# Changing a nanobody's side chains at the surface of a DUF1491 protein

The surface this nanobody covers is a valine-rich strand, flanked by charged side chains from nearby strands, helices and loops. It belongs to a DUF1491 family protein from Alphaproteobacteria. Every structure here is modelled, and each gain, loss or neutral effect is a computed estimate rather than a measurement.

Target: MSVKSHIWIAAYRKRCDLEALPCVVVRKGALDAGSIYICIRINDDQVWLMGPPAGPLLDDLGDRIFEPRFETAVPQGQIDDYLARQAGYDPDIWVLEVEDRDGKAFLR

Starting nanobody: QVQLVESGGGLVQAGGSLRLSCAASGFTSSIASMAWYRQAPGKEREWVAAIVTLSGRTKYADSVKGRFTISRDNAKNTVYLQMNSLKPEDTAVYYCYVDSDDDYWGQGTQVTVSA

A model of the two together, with the target as the first chain:
């Protein structure tokens, strides 16, 4: 049984707060089932875009799985363009941005 | 007590401009981002634009890019939406959204663009 998107996001943001990682909701999606995209910002030129997996949504512990959309960190502008296209296909997506110089934000 | 006060809506002819304002007050936690959404009759609420508070980075829906500009006055905790080259399809109730310790929504302001 998967956790509703807005509840997962609230818990994730609390984890970020505990580690002093700024976490911002840039785009609010559907509360229950909106797909979640997370930009892990190292700096303006190096951003990991994490999104839903191709396979199972949850790991063996019941935690959501996220997979990178690009093979490397990329400039923020490239991610913004990608997400604008995704939002055209699916207006229910959530977009969060997390500042983390290590590029991990509990997801990598 | 948190309040979001929206203003600047109204009736305007196609090609015209309006500037929406949303004044945020009563927040005890930091404001992480501010955004505008809109809802036309019979349609779902649509994200329009957002600004990340500390960095000032802005983001826009493709439908409004180049016509709308979101900006913020940090001293007043006020977000603006400058809407230029308005089209009838921009007709909607526009809602202010604030991301802080919770989700906060304004009551909305009507924008009507006549042909």
């Amino acid at each position: 049984m998967s956790v509703k998107s807005h509840i997962w996001i609230a818990a994730y943001r609390k984890r970020c707060d505990l580690e002093a990682l700024p976490c911002v909701v840039v785009r609010k999606g559907a509360l229950d089932a909106g797909s979640i995209y997370i930009c892990i910002r190292i700096n303006d030129d190096q951003v990991w875009l994490m999104g839903p997996p191709a396979g199972p949504l949850l790991d063996d512990l019941g935690d959501r799985i996220f997979e990178p959309r690009f093979e490397t960190a990329v400039p923020q502008g490239q991610i913004d363009d990608y997400l604008a296209r995704q939002a055209g296909y699916d207006p229910d997506i959530w977009v969060l941005e997390v500042e983390d110089r290590d590029g991990k934000a509990f997801l990598r | 007590q948190v309040q979001l006060v929206e203003s600047g809506g109204g009736l305007v002819q196609a090609g015209g401009s309006l500037r929406l304002s949303c004044a945020a007050s009563g927040f005890t936690s930091s404001i992480a981002s501010m955004a505008w959404y809109r809802q036309a009759p019979g349609k779902e609420r649509e994200w329009v634009a957002a600004i990340v508070t500390l960095s000032g980075r802005t983001k826009y829906a493709d439908s409004v890019k180049g016509r709308f500009t979101i900006s913020r006055d940090n001293a007043k905790n006020t977000v603006y939406l400058q809407m230029n080259s308005l089209k009838p399809e921009d007709t909607a109730v526009y809602y202010c959204y604030v991301d802080s310790d919770d989700d906060y929504w304004g009551q909305g302001t009507q924008v009507t663009v006549s042909a």

Numbering runs sequentially along each chain, with no antibody scheme. In the starting model, binder S33, Y37, W47 and D99 hydrogen-bond to the target's backbone between V25 and K28. Salt bridges surround this stretch, including binder D99 to target R13 and binder D103 to target K28.

Each variant is built on and compared with the template, the best design so far. All changes are in the binder.

## S100->A

Q: S100, in CDR3, only grazes target R13. What happens when it loses its hydroxyl?

A: The change is predicted to be neutral, and the template stays. Alanine grazes R13 too, so the hydroxyl probably contributes little.

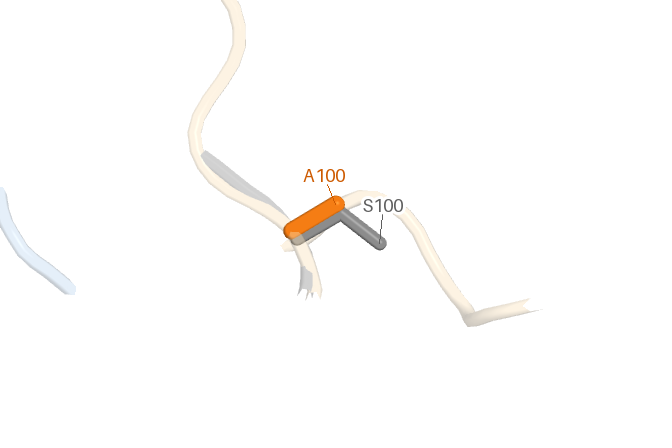
S100->A, with no target residue near enough to draw; close-ups show old side chains in gray, new ones in orange and target residues in blue. Only one of the repeated predictions is pictured each time, with dashes for its possible hydrogen bonds; the text goes by what most predictions agree on, which may be fewer bonds.

## A32->L

Q: A32, in CDR1, rests against target V24. How does leucine fare there?

A: It is predicted to bind far more tightly, and this variant becomes the template. The partner is still V24, but leucine likely buries more of that nonpolar side chain than a methyl group can.

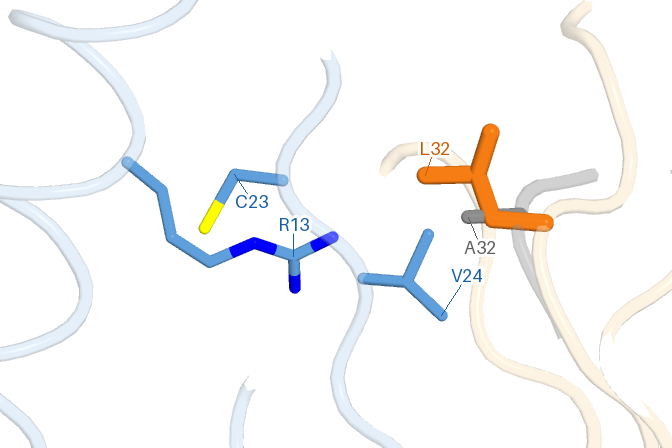
A32->L beside target R13, C23 and V24.

## Y97->K

Q: In this template, Y97 of CDR3 lightly touches target V25 and K28. What does lysine do in its place?

A: The change is predicted to be strongly deleterious and is dropped. No reliable pose emerges, so any explanation is tentative, but it removes a ring and puts a positive charge near target K28.

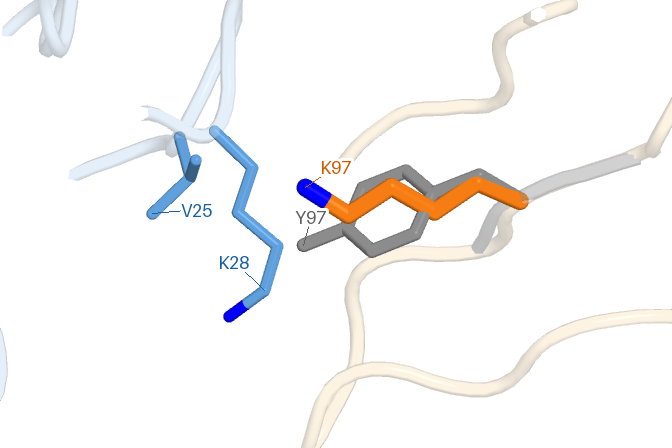
Y97->K laid onto the template's pose, with target V25 and K28.

## V52->Y

Q: V52, in CDR2, brushes target V26 and E97. What if it becomes tyrosine?

A: This variant is predicted to bind much worse, so valine stays. The model cannot place the nanobody with confidence; the ring may be too large for the space.

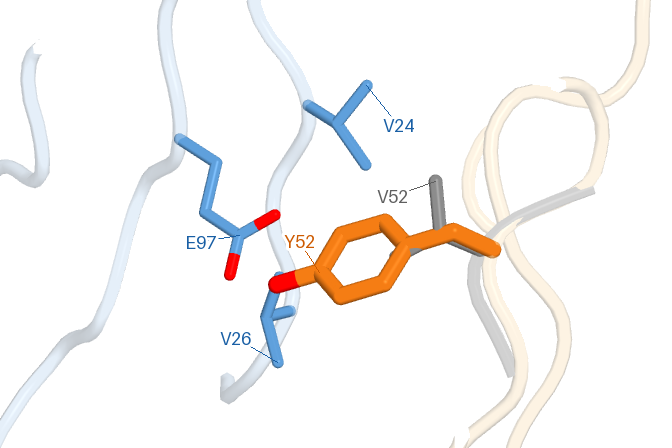
V52->Y laid onto the template's pose, with target V24, V26 and E97.

## V52->I + Y97->G

Q: Binder V52 skims target V26 and E97, while binder Y97 skims target V25 and K28. How do isoleucine and glycine do together?

A: The pair is expected to reduce affinity and is not kept. I52 lightly touches target V24, V26 and E97, and G97 makes no lasting contact. Binder D99 loses its packing with V25 and binder D103 leaves K28, while binder Y37 meets K28 and binder D101 reaches target A10 and R13. Losing the ring may rearrange CDR3, though the two changes cannot be separated here.

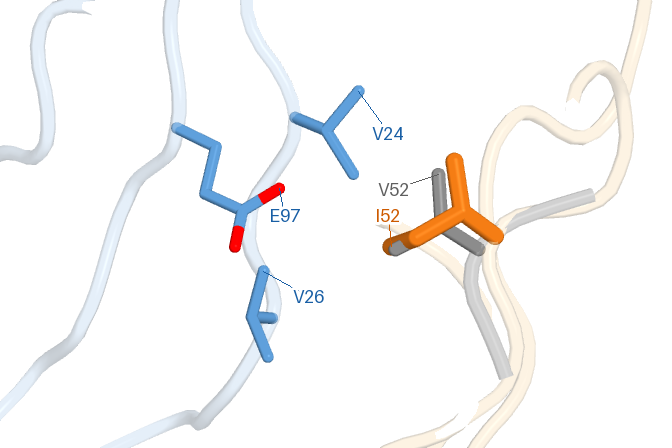
V52->I with target V24, V26 and E97.

## L32->D

Q: L32 lies against target V24. What comes of putting an acid there?

A: The swap is predicted to be harmless, and the template keeps leucine. D32 still touches V24 and adds a salt bridge to target R13, while binder V52 also settles against V24. These gains plausibly offset the lost nonpolar bulk.

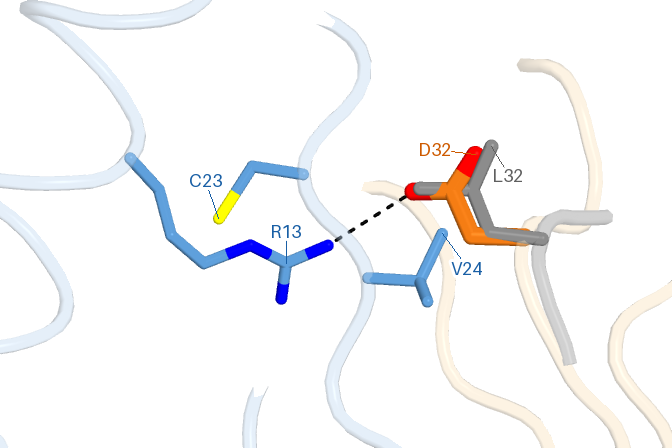
L32->D beside target R13, C23 and V24.

## S100->R

Q: S100 makes only glancing contact with target R13. How does arginine compare?

A: It is predicted to bind more weakly and is set aside. The contact remains marginal and explains little; extra bulk or a positive charge near R13 could be responsible.

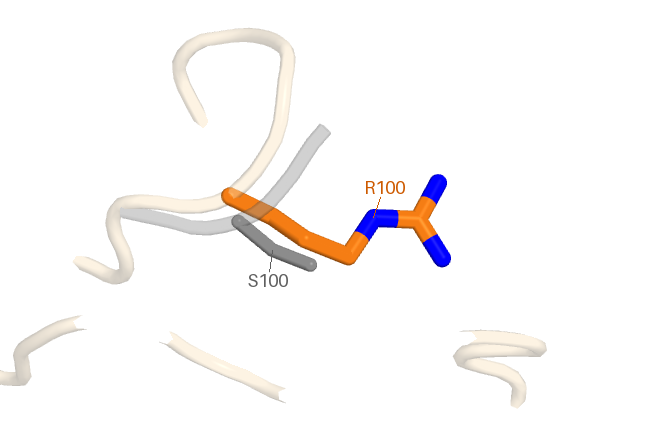
S100->R, with no target residue near enough to draw.

## L32->Y

Q: What if L32, which leans on target V24, becomes aromatic?

A: Tyrosine is predicted to be harmful, so leucine remains. Y32 still meets V24, and packing appears between binder V52 and target V24 and between binder Y97 and target K28. The contacts do not explain the loss, though a rigid ring may fit less well.

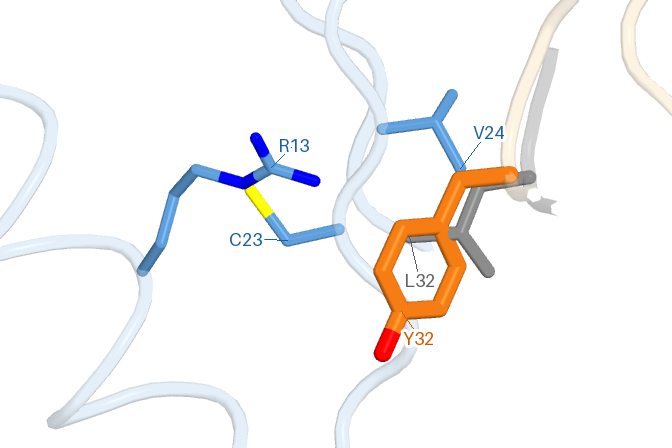
L32->Y beside target R13, C23 and V24.

## Y97->V

Q: Y97 sits at the edge of contact with target V25 and K28. What does a small hydrophobic residue do here?

A: Valine is expected to reduce affinity sharply and is discarded. It only brushes K28 and no longer reaches V25, suggesting that nonpolar character alone cannot replace the ring.

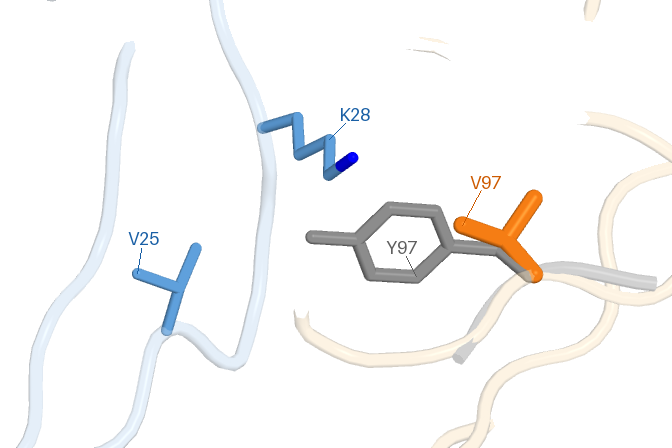
Y97->V with target V25 and K28.

## S100->I

Q: S100 just reaches target R13. What is the effect of isoleucine?

A: The variant is predicted to bind far worse, leaving the template unchanged. I100 has no stable target contact. With alanine tolerated and arginine disfavored, the loop may need a small residue here to hold its shape.

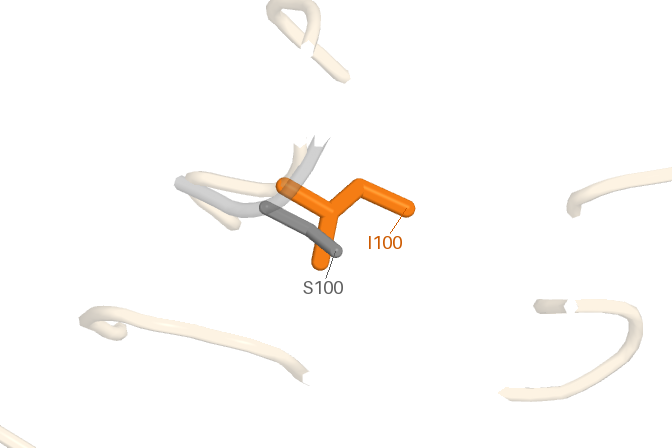
S100->I, with no target residue near enough to draw.

## S33->I

Q: S33, in CDR1, hydrogen-bonds to the backbone of target V25. How does isoleucine fare among the target's valines?

A: It is predicted to be very harmful, and serine stays. I33 contacts target V24 and V26, but the hydrogen bond disappears, as does binder D99's packing with V25. Burying a backbone polar group without its partner probably costs more than the new packing repays.

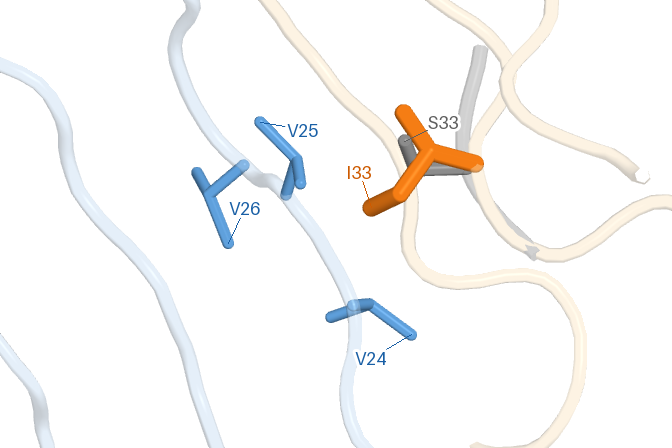
S33->I with target V24, V25 and V26.

## R57->H

Q: R57, in CDR2, forms salt bridges with target E97 and E99 while lying against the like-charged target R41. What does histidine do?

A: The predicted effect is neutral, so arginine is retained. H57 trades those contacts for a hydrogen bond to target D44, and binder V52 and Y97 close up on target V24 and K28, respectively. Relief from repulsion by R41 may help balance the lost bridges.

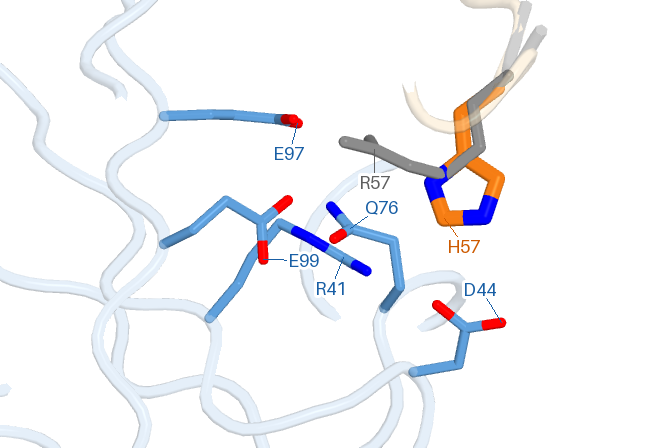
R57->H with target R41, D44, Q76, E97 and E99.

## R57->T + K59->R

Q: R57 bridges to target E97 and E99 beside R41. Its CDR2 neighbor K59 rests on target V26 and bridges to D80 and E97. What happens when both change?

A: Together they are predicted to bind much more weakly, and neither is kept. T57 only grazes target R41, Q76 and E97. R59 preserves lysine's contacts but sits close to R41's positive charge, and binder K65 loses its bridge to target D81. Lost attraction and a new charge clash may both matter.

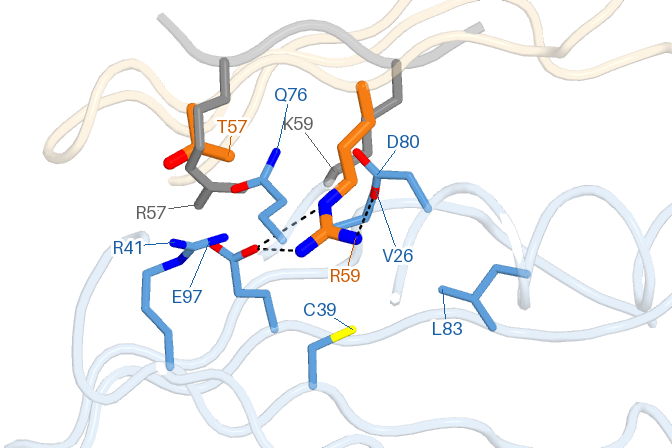
R57->T + K59->R with target V26, C39, R41, Q76, D80, L83 and E97.

## S33->R

Q: S33 bonds to the backbone of target V25. How does arginine, another hydrogen-bond donor, compare?

A: It is predicted to be highly deleterious and is dropped. The model finds no dependable pose. Arginine is probably too long for a site so near the target's backbone.

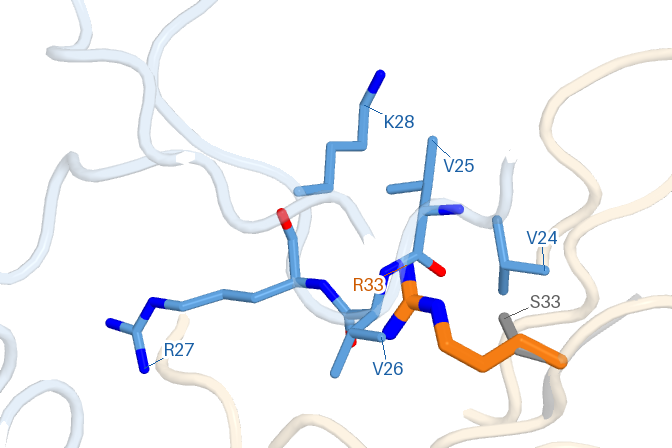
S33->R laid onto the template's pose, with target V24 through K28.

## Y97->E

Q: Binder Y97 faintly contacts target V25 and K28. What about a charge opposite to that lysine's?

A: Glutamate is predicted to bind worse, so tyrosine stays. It does form a salt bridge with K28, and binder D99, D101 and D102 gain contacts with target V24, A10 and K28, respectively. However, D99 loses its packing with V25, binder D103 its packing with K28, and binder K65 its bridge to target D81. The new charge pair apparently cannot make up for the ring.

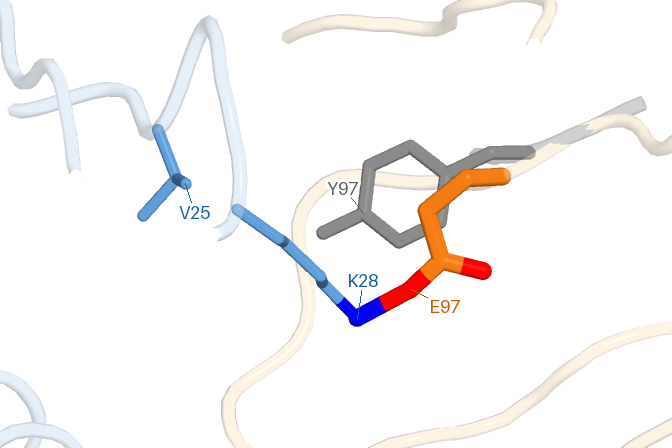
Binder Y97->E with target V25 and K28.

## S33->T + V52->I

Q: S33 hydrogen-bonds to target V25's backbone, and V52 brushes target V26 and E97. What does adding a carbon to each do?

A: The pair is predicted to be beneficial and becomes the template. T33 keeps the hydrogen bond and also nestles against V25, I52 contacts target V24, and binder Y97 rests on target K28. The fit likely tightens without sacrificing the hydroxyl, but neither change can take the credit alone.

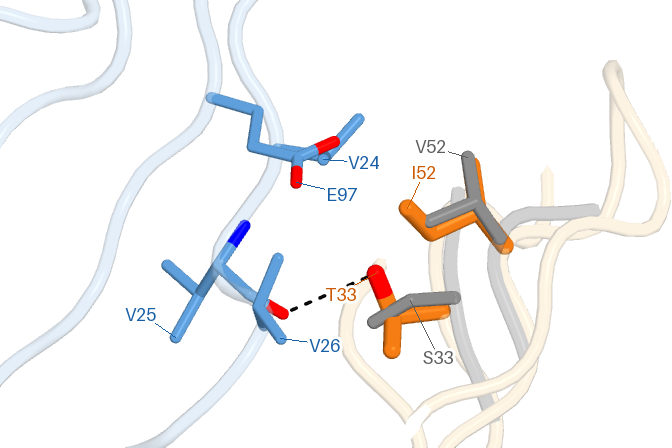
S33->T + V52->I with target V24, V25, V26 and E97.

## T33->S + R57->Y

Q: T33 both bonds to and leans on target V25, while R57 pairs with target E97 and E99 beside R41. How do serine and tyrosine fare?

A: This variant is predicted to bind far more weakly, and the template stands. S33 keeps only the hydrogen bond. Y57 lies against target R41 and D44 and hydrogen-bonds to D44, but the salt bridges are gone. Binder K59 also ends up near R41's charge and loses its packing with target D80. Either change could contribute, though the neutral histidine result suggests the lost bridges are not the whole story.

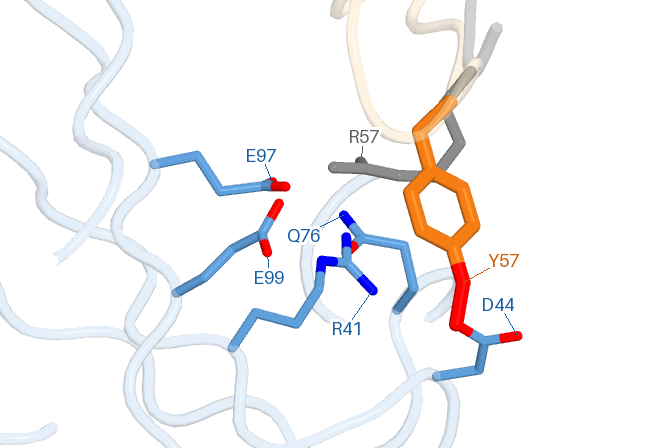
R57->Y with target R41, D44, Q76, E97 and E99.

## Y97->W

Q: Y97 now rests against target K28. What does tryptophan do there?

A: It is expected to enhance affinity and is carried forward. W97 contacts both target V25 and K28, although binder T33 gives up its packing with V25. The broader ring probably covers the valine and the lysine's nonpolar stem together.

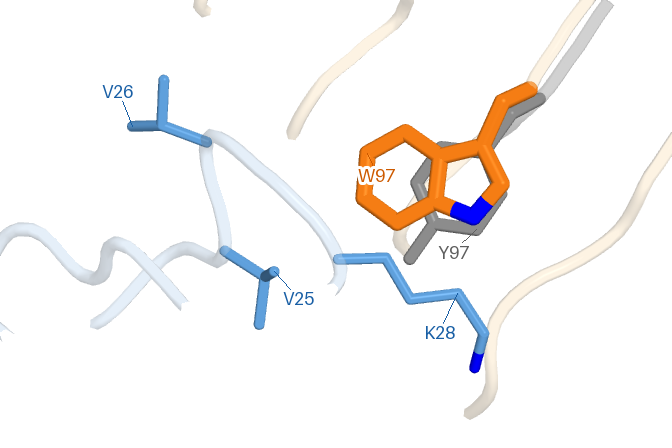
Y97->W with target V25, V26 and K28.

## The resulting design

The best design carries A32->L + S33->T + V52->I + Y97->W. It is predicted to bind far better than the starting nanobody, with a confidently modelled interface.

Final nanobody: QVQLVESGGGLVQAGGSLRLSCAASGFTSSILTMAWYRQAPGKEREWVAAIITLSGRTKYADSVKGRFTISRDNAKNTVYLQMNSLKPEDTAVYYCWVDSDDDYWGQGTQVTVSA

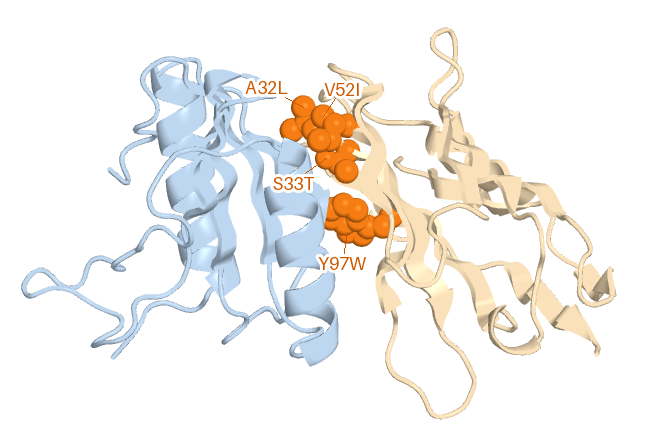
The final complex, with the target in pale blue, the binder in pale orange and changed side chains as orange spheres.

## What this target wants

The predictions favor close packing along target V24 to K28 with the backbone hydrogen bonds intact. At binder position 32, leucine suits V24, and aspartate does about as well, probably by reaching R13. Position 33 favors a small hydroxyl side chain that bonds to V25. Threonine there works well with isoleucine at 52, which also meets V24. Position 97 favors a large aromatic ring across V25 and K28, with tryptophan the best tried.

Around this core, binder K59 pairs with target D80 and E97, binder K65 with D81, binder D99 with R13 and binder D103 with K28. Binder Y37, W47 and W105 line the same strand and its adjoining loop. None of these was changed alone, so their importance is inferred from contacts. Position 57 accepts arginine or histidine.

The predictions argue against tyrosine at binder 32 or 52, isoleucine or arginine at 33, small or charged residues at 97, and bulky ones at 100. An added salt bridge or hydrophobic contact does not reliably improve predicted binding when it replaces the ring at 97 or the hydroxyl at 33.